# Redesigning a minibinder against a MarR family regulator

The starting design is an 81-residue minibinder that lays three helices against a MarR family transcriptional regulator from Eubacteriales. All structures and binding outcomes here are computed predictions, and none comes from an experiment.

Target: MNPGKKNSNLLKNTGIHFLEFALGFLSLAKCHYQPSHDMKVNSLPFFALIALDSWADQDYTMSELADKLSITKQQLSHMIKVLEERGLVERIHDTANRRRVYIRICDSGREMMNQMKQEMLSSTLFGLRAYTPEELASMDECLCRLMELMKKFNCETDEPAKNVSV

Starting binder: ELSEEEERKITIAYLAFLLFVKAVSGDGDDDDDDKDTSFALFLFMAAIDMLNNDDEDEDEEDKELKFKLFAQLAPQVFSKR

The binder's first helix rests on target residues including Phe18, Phe21, Phe25 and Met150. Its second reaches Phe47, Ile50 and Met120, and its third covers Leu44, Leu69 and Met79. Each round alters the best design so far, the incumbent, and is compared with it.

## Round 1: G28R/F39T

G28R/F39T is predicted to bind much more tightly and becomes the incumbent. Binder position 28, in a loop, makes no lasting target contact as either residue. In helix 2, Phe39 lay against the target's Ile50 and Ser54, which the smaller Thr39 only grazes. Meanwhile, binder Lys66 gains a hydrogen bond to target Asn42, and binder Leu73 reaches target Ala51. Removing the ring may let the helices settle closer, but neither change is tested alone.

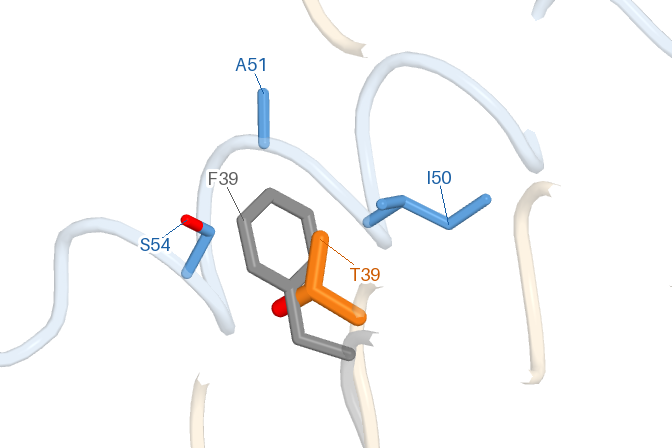
F39T beside target Ile50, Ala51 and Ser54, with the old side chain gray, the new one orange and target residues blue. The close-ups each come from a single predicted structure, whose polar contacts are dashed; the text follows the consensus of the predictions, so the two can differ.

## Round 2: F44S/A46H/R81Q

The calculation strongly disfavors F44S/A46H/R81Q, and the variant has no reliable placement. In the incumbent, Phe44 nestles against the target's Phe25, Leu26 and Ala29, Ala46 meets its Phe47, and the terminal Arg81 merely brushes its Ser54. Serine probably leaves a hydrophobic patch uncovered, while histidine may crowd the space an alanine fits.

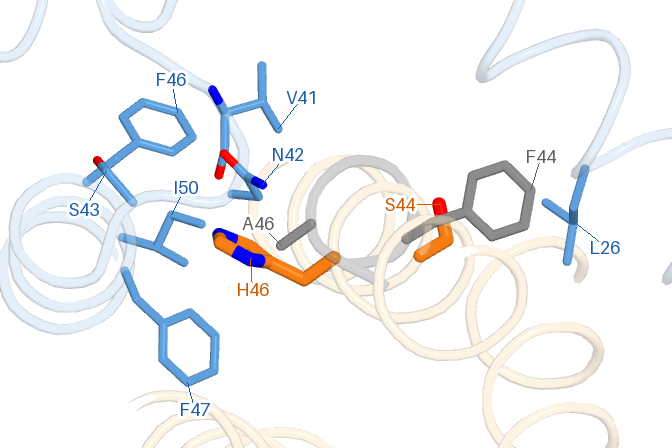
A46H and F44S with target residues including Leu26, Phe46, Phe47 and Ile50.

## Round 3: K68Q

K68Q leaves predicted affinity essentially unchanged, so the incumbent stays. In helix 3, both lysine and glutamine hydrogen-bond to the backbone of target Ser70, although glutamine loses the accompanying packing. The positive charge appears dispensable here.

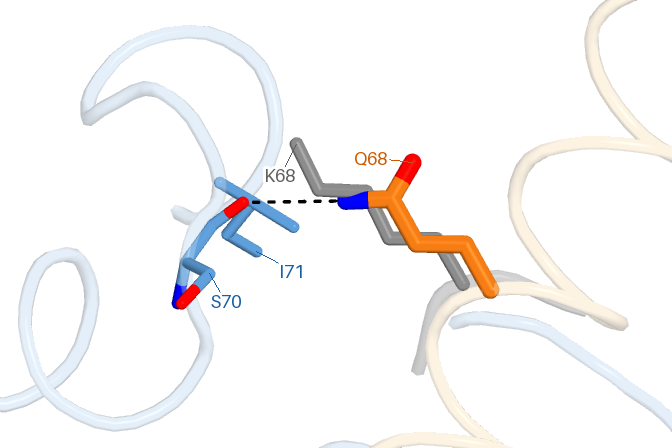
K68Q next to target Ser70 and Ile71.

## Round 4: L65M/L69R/R81K

Predicted affinity falls sharply with L65M/L69R/R81K, which yields no trustworthy pose. The binder's two helix 3 leucines share the target's Ile71 and Met79, with Leu65 also against its Leu44 and Leu69 against its Phe47. Putting arginine's charge into this oily patch is a likelier culprit than the two conservative swaps, though their effects are not separated.

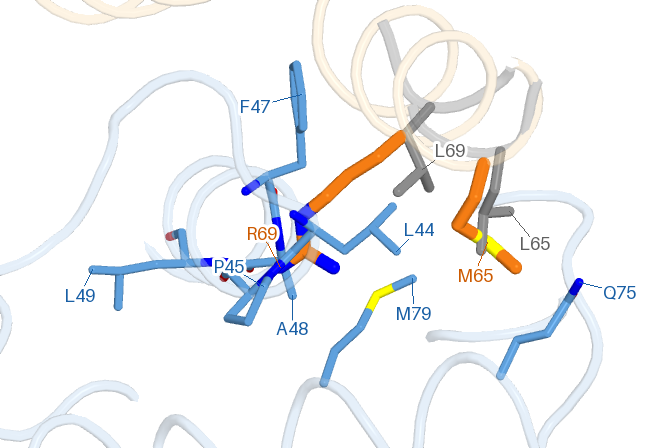
L69R and L65M, laid onto the earlier design's pose, near target Leu44, Phe47, Gln75 and Met79.

## Round 5: D49G/K66A/L69K

D49G/K66A/L69K is expected to reduce affinity greatly. Binder Asp49 and Lys66 both hydrogen-bonded to target Asn42, which glycine and alanine scarcely reach. The new Lys69 bonds to the backbone of target Leu69 and Ser70 but gives up leucine's contact with Met79. Those bonds, and new contacts with target Lys30, apparently cannot repay the losses.

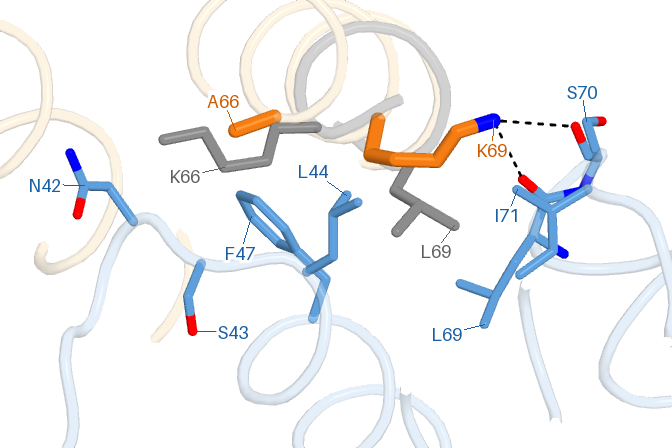
L69K and K66A among target Asn42, Leu44, Phe47, Leu69 and Ser70.

## Round 6: F42V/Q76L

F42V/Q76L is predicted to weaken binding. Phe42 in helix 2 fills a site lined by target Phe46, Ile50, Met113, Met116 and Lys117. Valine keeps most of these neighbors but falls short of Lys117, and binder Ser38 loses its hydrogen bond to that lysine. Binder position 76 touches target Trp55 as either residue, so an underfilled site at 42 is the more plausible explanation.

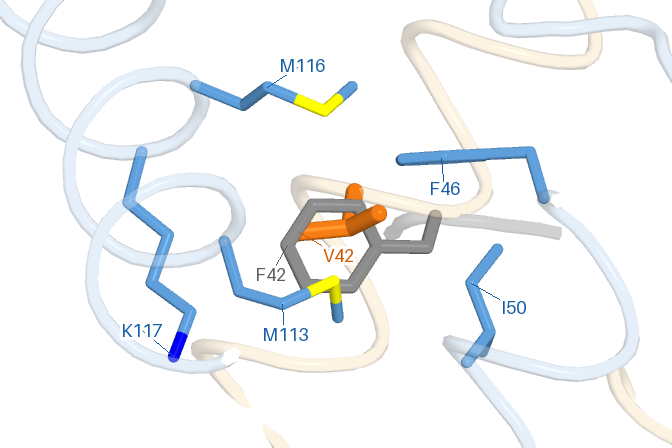
F42V with target Phe46, Ile50, Met113, Met116 and Lys117.

## Round 7: A46S/D49Y/L73A

A46S/D49Y/L73A is predicted to bind far more weakly, and the model cannot place it with confidence. Serine brings a polar hydroxyl beside target Phe47, and tyrosine replaces the aspartate bonded to target Asn42. Alanine removes most of binder Leu73, which spanned the target's Phe47, Ala51, Trp55 and Leu69. Any of these could contribute.

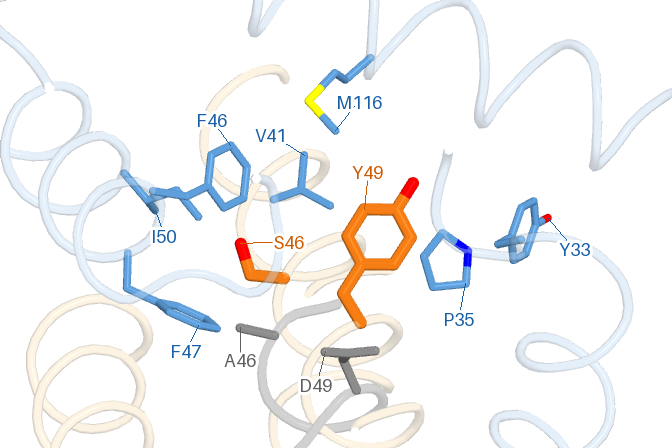
D49Y and A46S near target Tyr33, Pro35, Val41 and Phe47.

## Round 8: D49Y

On its own, D49Y makes little difference to predicted binding and is not kept. Tyrosine trades the hydrogen bond to target Asn42 for one to the backbone of Tyr33, and its ring lies along that loop, touching Gln34, Pro35 and Val41. Binder Lys66 also loses its side-chain bond to Asn42. This even exchange suggests that round 7's drop involved A46S, L73A or both.

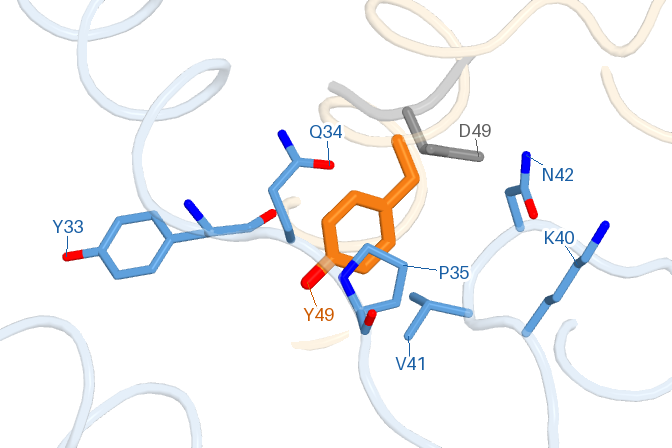
D49Y against target Tyr33, Gln34, Pro35, Val41 and Asn42.

## Round 9: K66R/K68R/L73D

With K66R/K68R/L73D, predicted affinity drops steeply and no dependable pose emerges. The arginines retain the charge of lysines that bonded to target Asn42 and Ser70, though the bulkier group may fit poorly at 66. Aspartate at binder position 73 looks more disruptive, since it would place a carboxylate on the nonpolar surface around target Phe47 and Trp55.

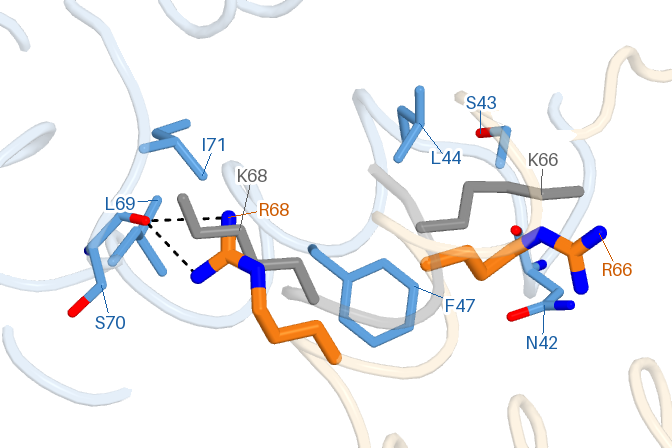
K66R and K68R beside target Asn42, Leu44, Phe47 and Ser70.

## Round 10: E1S/Y14F/Q72K

The calculation rates E1S/Y14F/Q72K about level with the incumbent, which stays. The binder's first residue remains clear of the target. Phe14 in helix 1 picks up target Phe18, while Lys72 keeps glutamine's contact with target Leu69 and adds a hydrogen bond to Ser70. Extra contacts evidently need not raise predicted affinity.

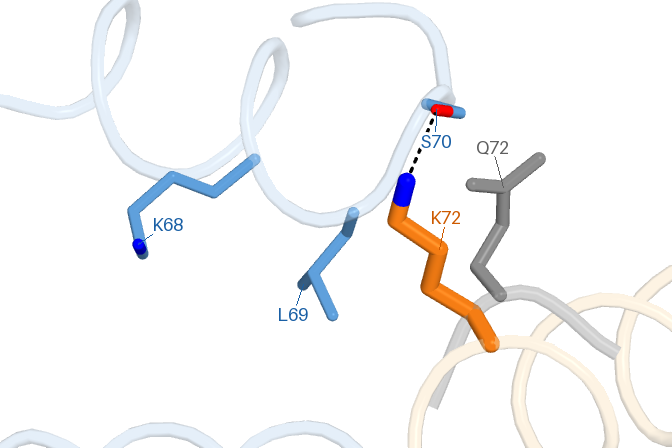
Q72K near target Lys68, Leu69 and Ser70.

## Round 11: K35W/M45I/L65H

K35W/M45I/L65H is predicted to weaken binding severely, leaving its position on the target uncertain. Tryptophan cannot make binder Lys35's salt bridge with target Asp57. Branched isoleucine may not reach target Val41 and Met120 as Met45 did, and histidine brings polarity to Leu65's spot beside target Leu44 and Met79. The blame cannot be assigned to one change.

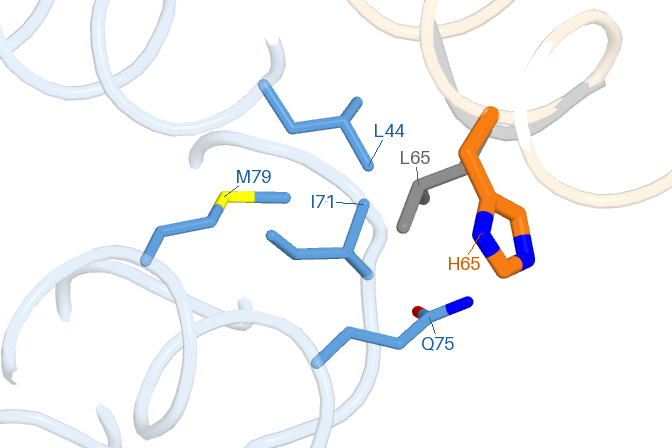
L65H with target Leu44, Ile71, Gln75 and Met79.

## Round 12: M45A/A46T/F70A

M45A/A46T/F70A is heavily disfavored by the calculation and has no convincing pose. The alanines strip away side chains that covered target Val41 and Met120 (from position 45) and Phe47 (from 70). Threonine adds bulk and a hydroxyl next to that same Phe47. Every replacement of binder Ala46 has accompanied a large predicted loss, though always alongside other changes.

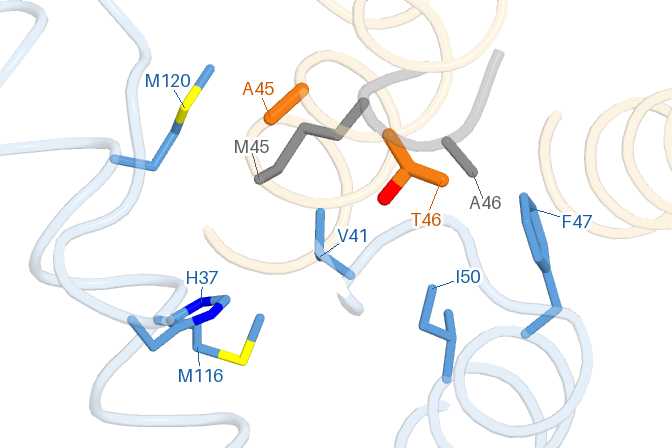
M45A and A46T near target Val41, Phe47, Met116 and Met120.

## Round 13: P75D

P75D is expected to enhance affinity, and it is carried forward. Pro75 had no steady target contact, whereas aspartate touches Ser165 near the target's C-terminus. Binder Met50 gains target Phe47, while binder Leu73 loses target Trp55 and Leu69. Proline lacks the backbone NH that helices use for hydrogen bonding, so replacing it may help helix 3 more than the new contact does.

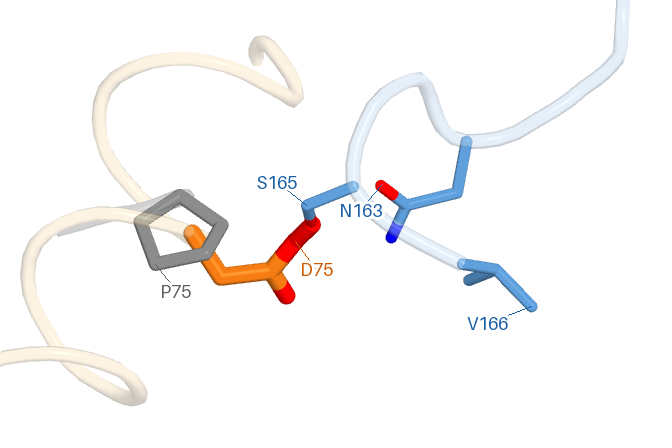
P75D beside target Asn163, Ser165 and Val166.

## Round 14: M50A/K68Q/A71L

Predicted affinity rises with M50A/K68Q/A71L, making it the new incumbent. Met50 lay on target Asn42 and Phe47, but alanine only skims Asn42. Gln68 now has no persistent target contact, and position 71 has none before or after. Binder Asp49 gains a salt bridge with target Lys40, perhaps helped by the smaller neighbor. The contacts otherwise explain little, and K68Q alone was neutral earlier.

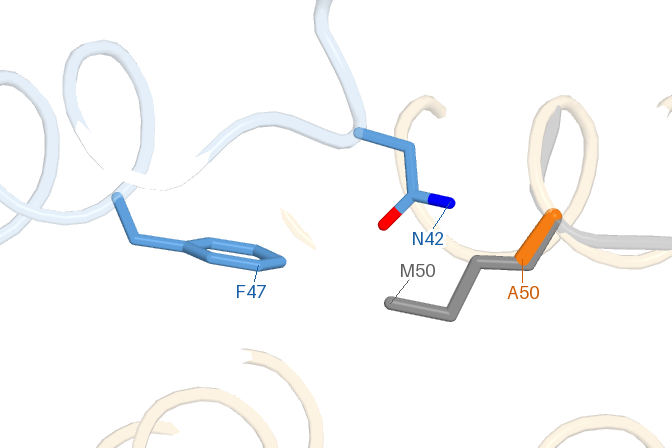
M50A next to target Asn42 and Phe47.

## Round 15: Y14L/N53G

Y14L/N53G is predicted to bind about as well as the incumbent and is set aside. Neither binder position, 14 in helix 1 or 53 in a loop, holds a steady target contact before or after, which fits the flat result.

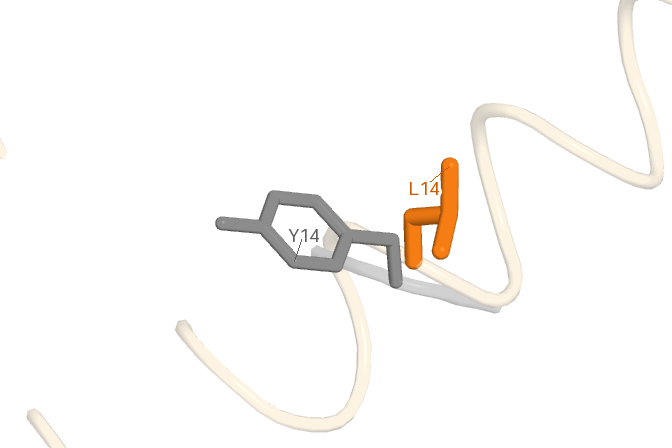
Y14L, with no target residue close enough to be drawn.

## The final design

The best design overall is the one from round 14, carrying G28R/F39T/M50A/K68Q/A71L/P75D. It is predicted to bind far more tightly than the start, with a confidently modelled interface.

Final binder: ELSEEEERKITIAYLAFLLFVKAVSGDRDDDDDDKDTSTALFLFMAAIDALNNDDEDEDEEDKELKFQLFLQLADQVFSKR

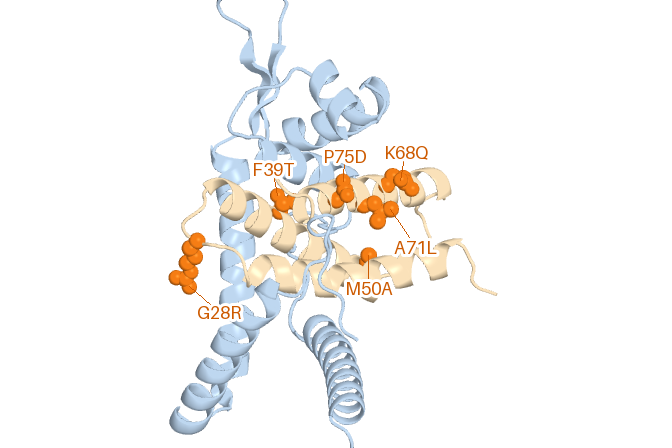
The final complex, with the target pale blue, the binder pale orange and side chains that differ from the start as orange spheres.

## What this target wants

The predictions favor a largely hydrophobic binding face. In binder helix 2, that means large aromatics at 42 and 44, methionine at 45 against target Met120, and a small alanine at 46 against target Phe47. In helix 3, it means leucines at 65, 69 and 73 and phenylalanine at 70, covering the target's Leu44, Phe47 and Met79 region. Helix 1 adds Phe17, Phe20, Val21 and Val24, which were never varied.

Among polar contacts, the favored designs keep binder Lys66 bonded to the backbone of target Asn42, while position 49 accepts aspartate or tyrosine. They also have smaller residues at 39 and 50 and aspartate in place of proline at 75. Of those gains, only P75D was isolated.

The calculations argue against shrinking the large hydrophobic side chains, enlarging Ala46, or putting charges at 69 and 73, although these warnings all come from changes made in combination.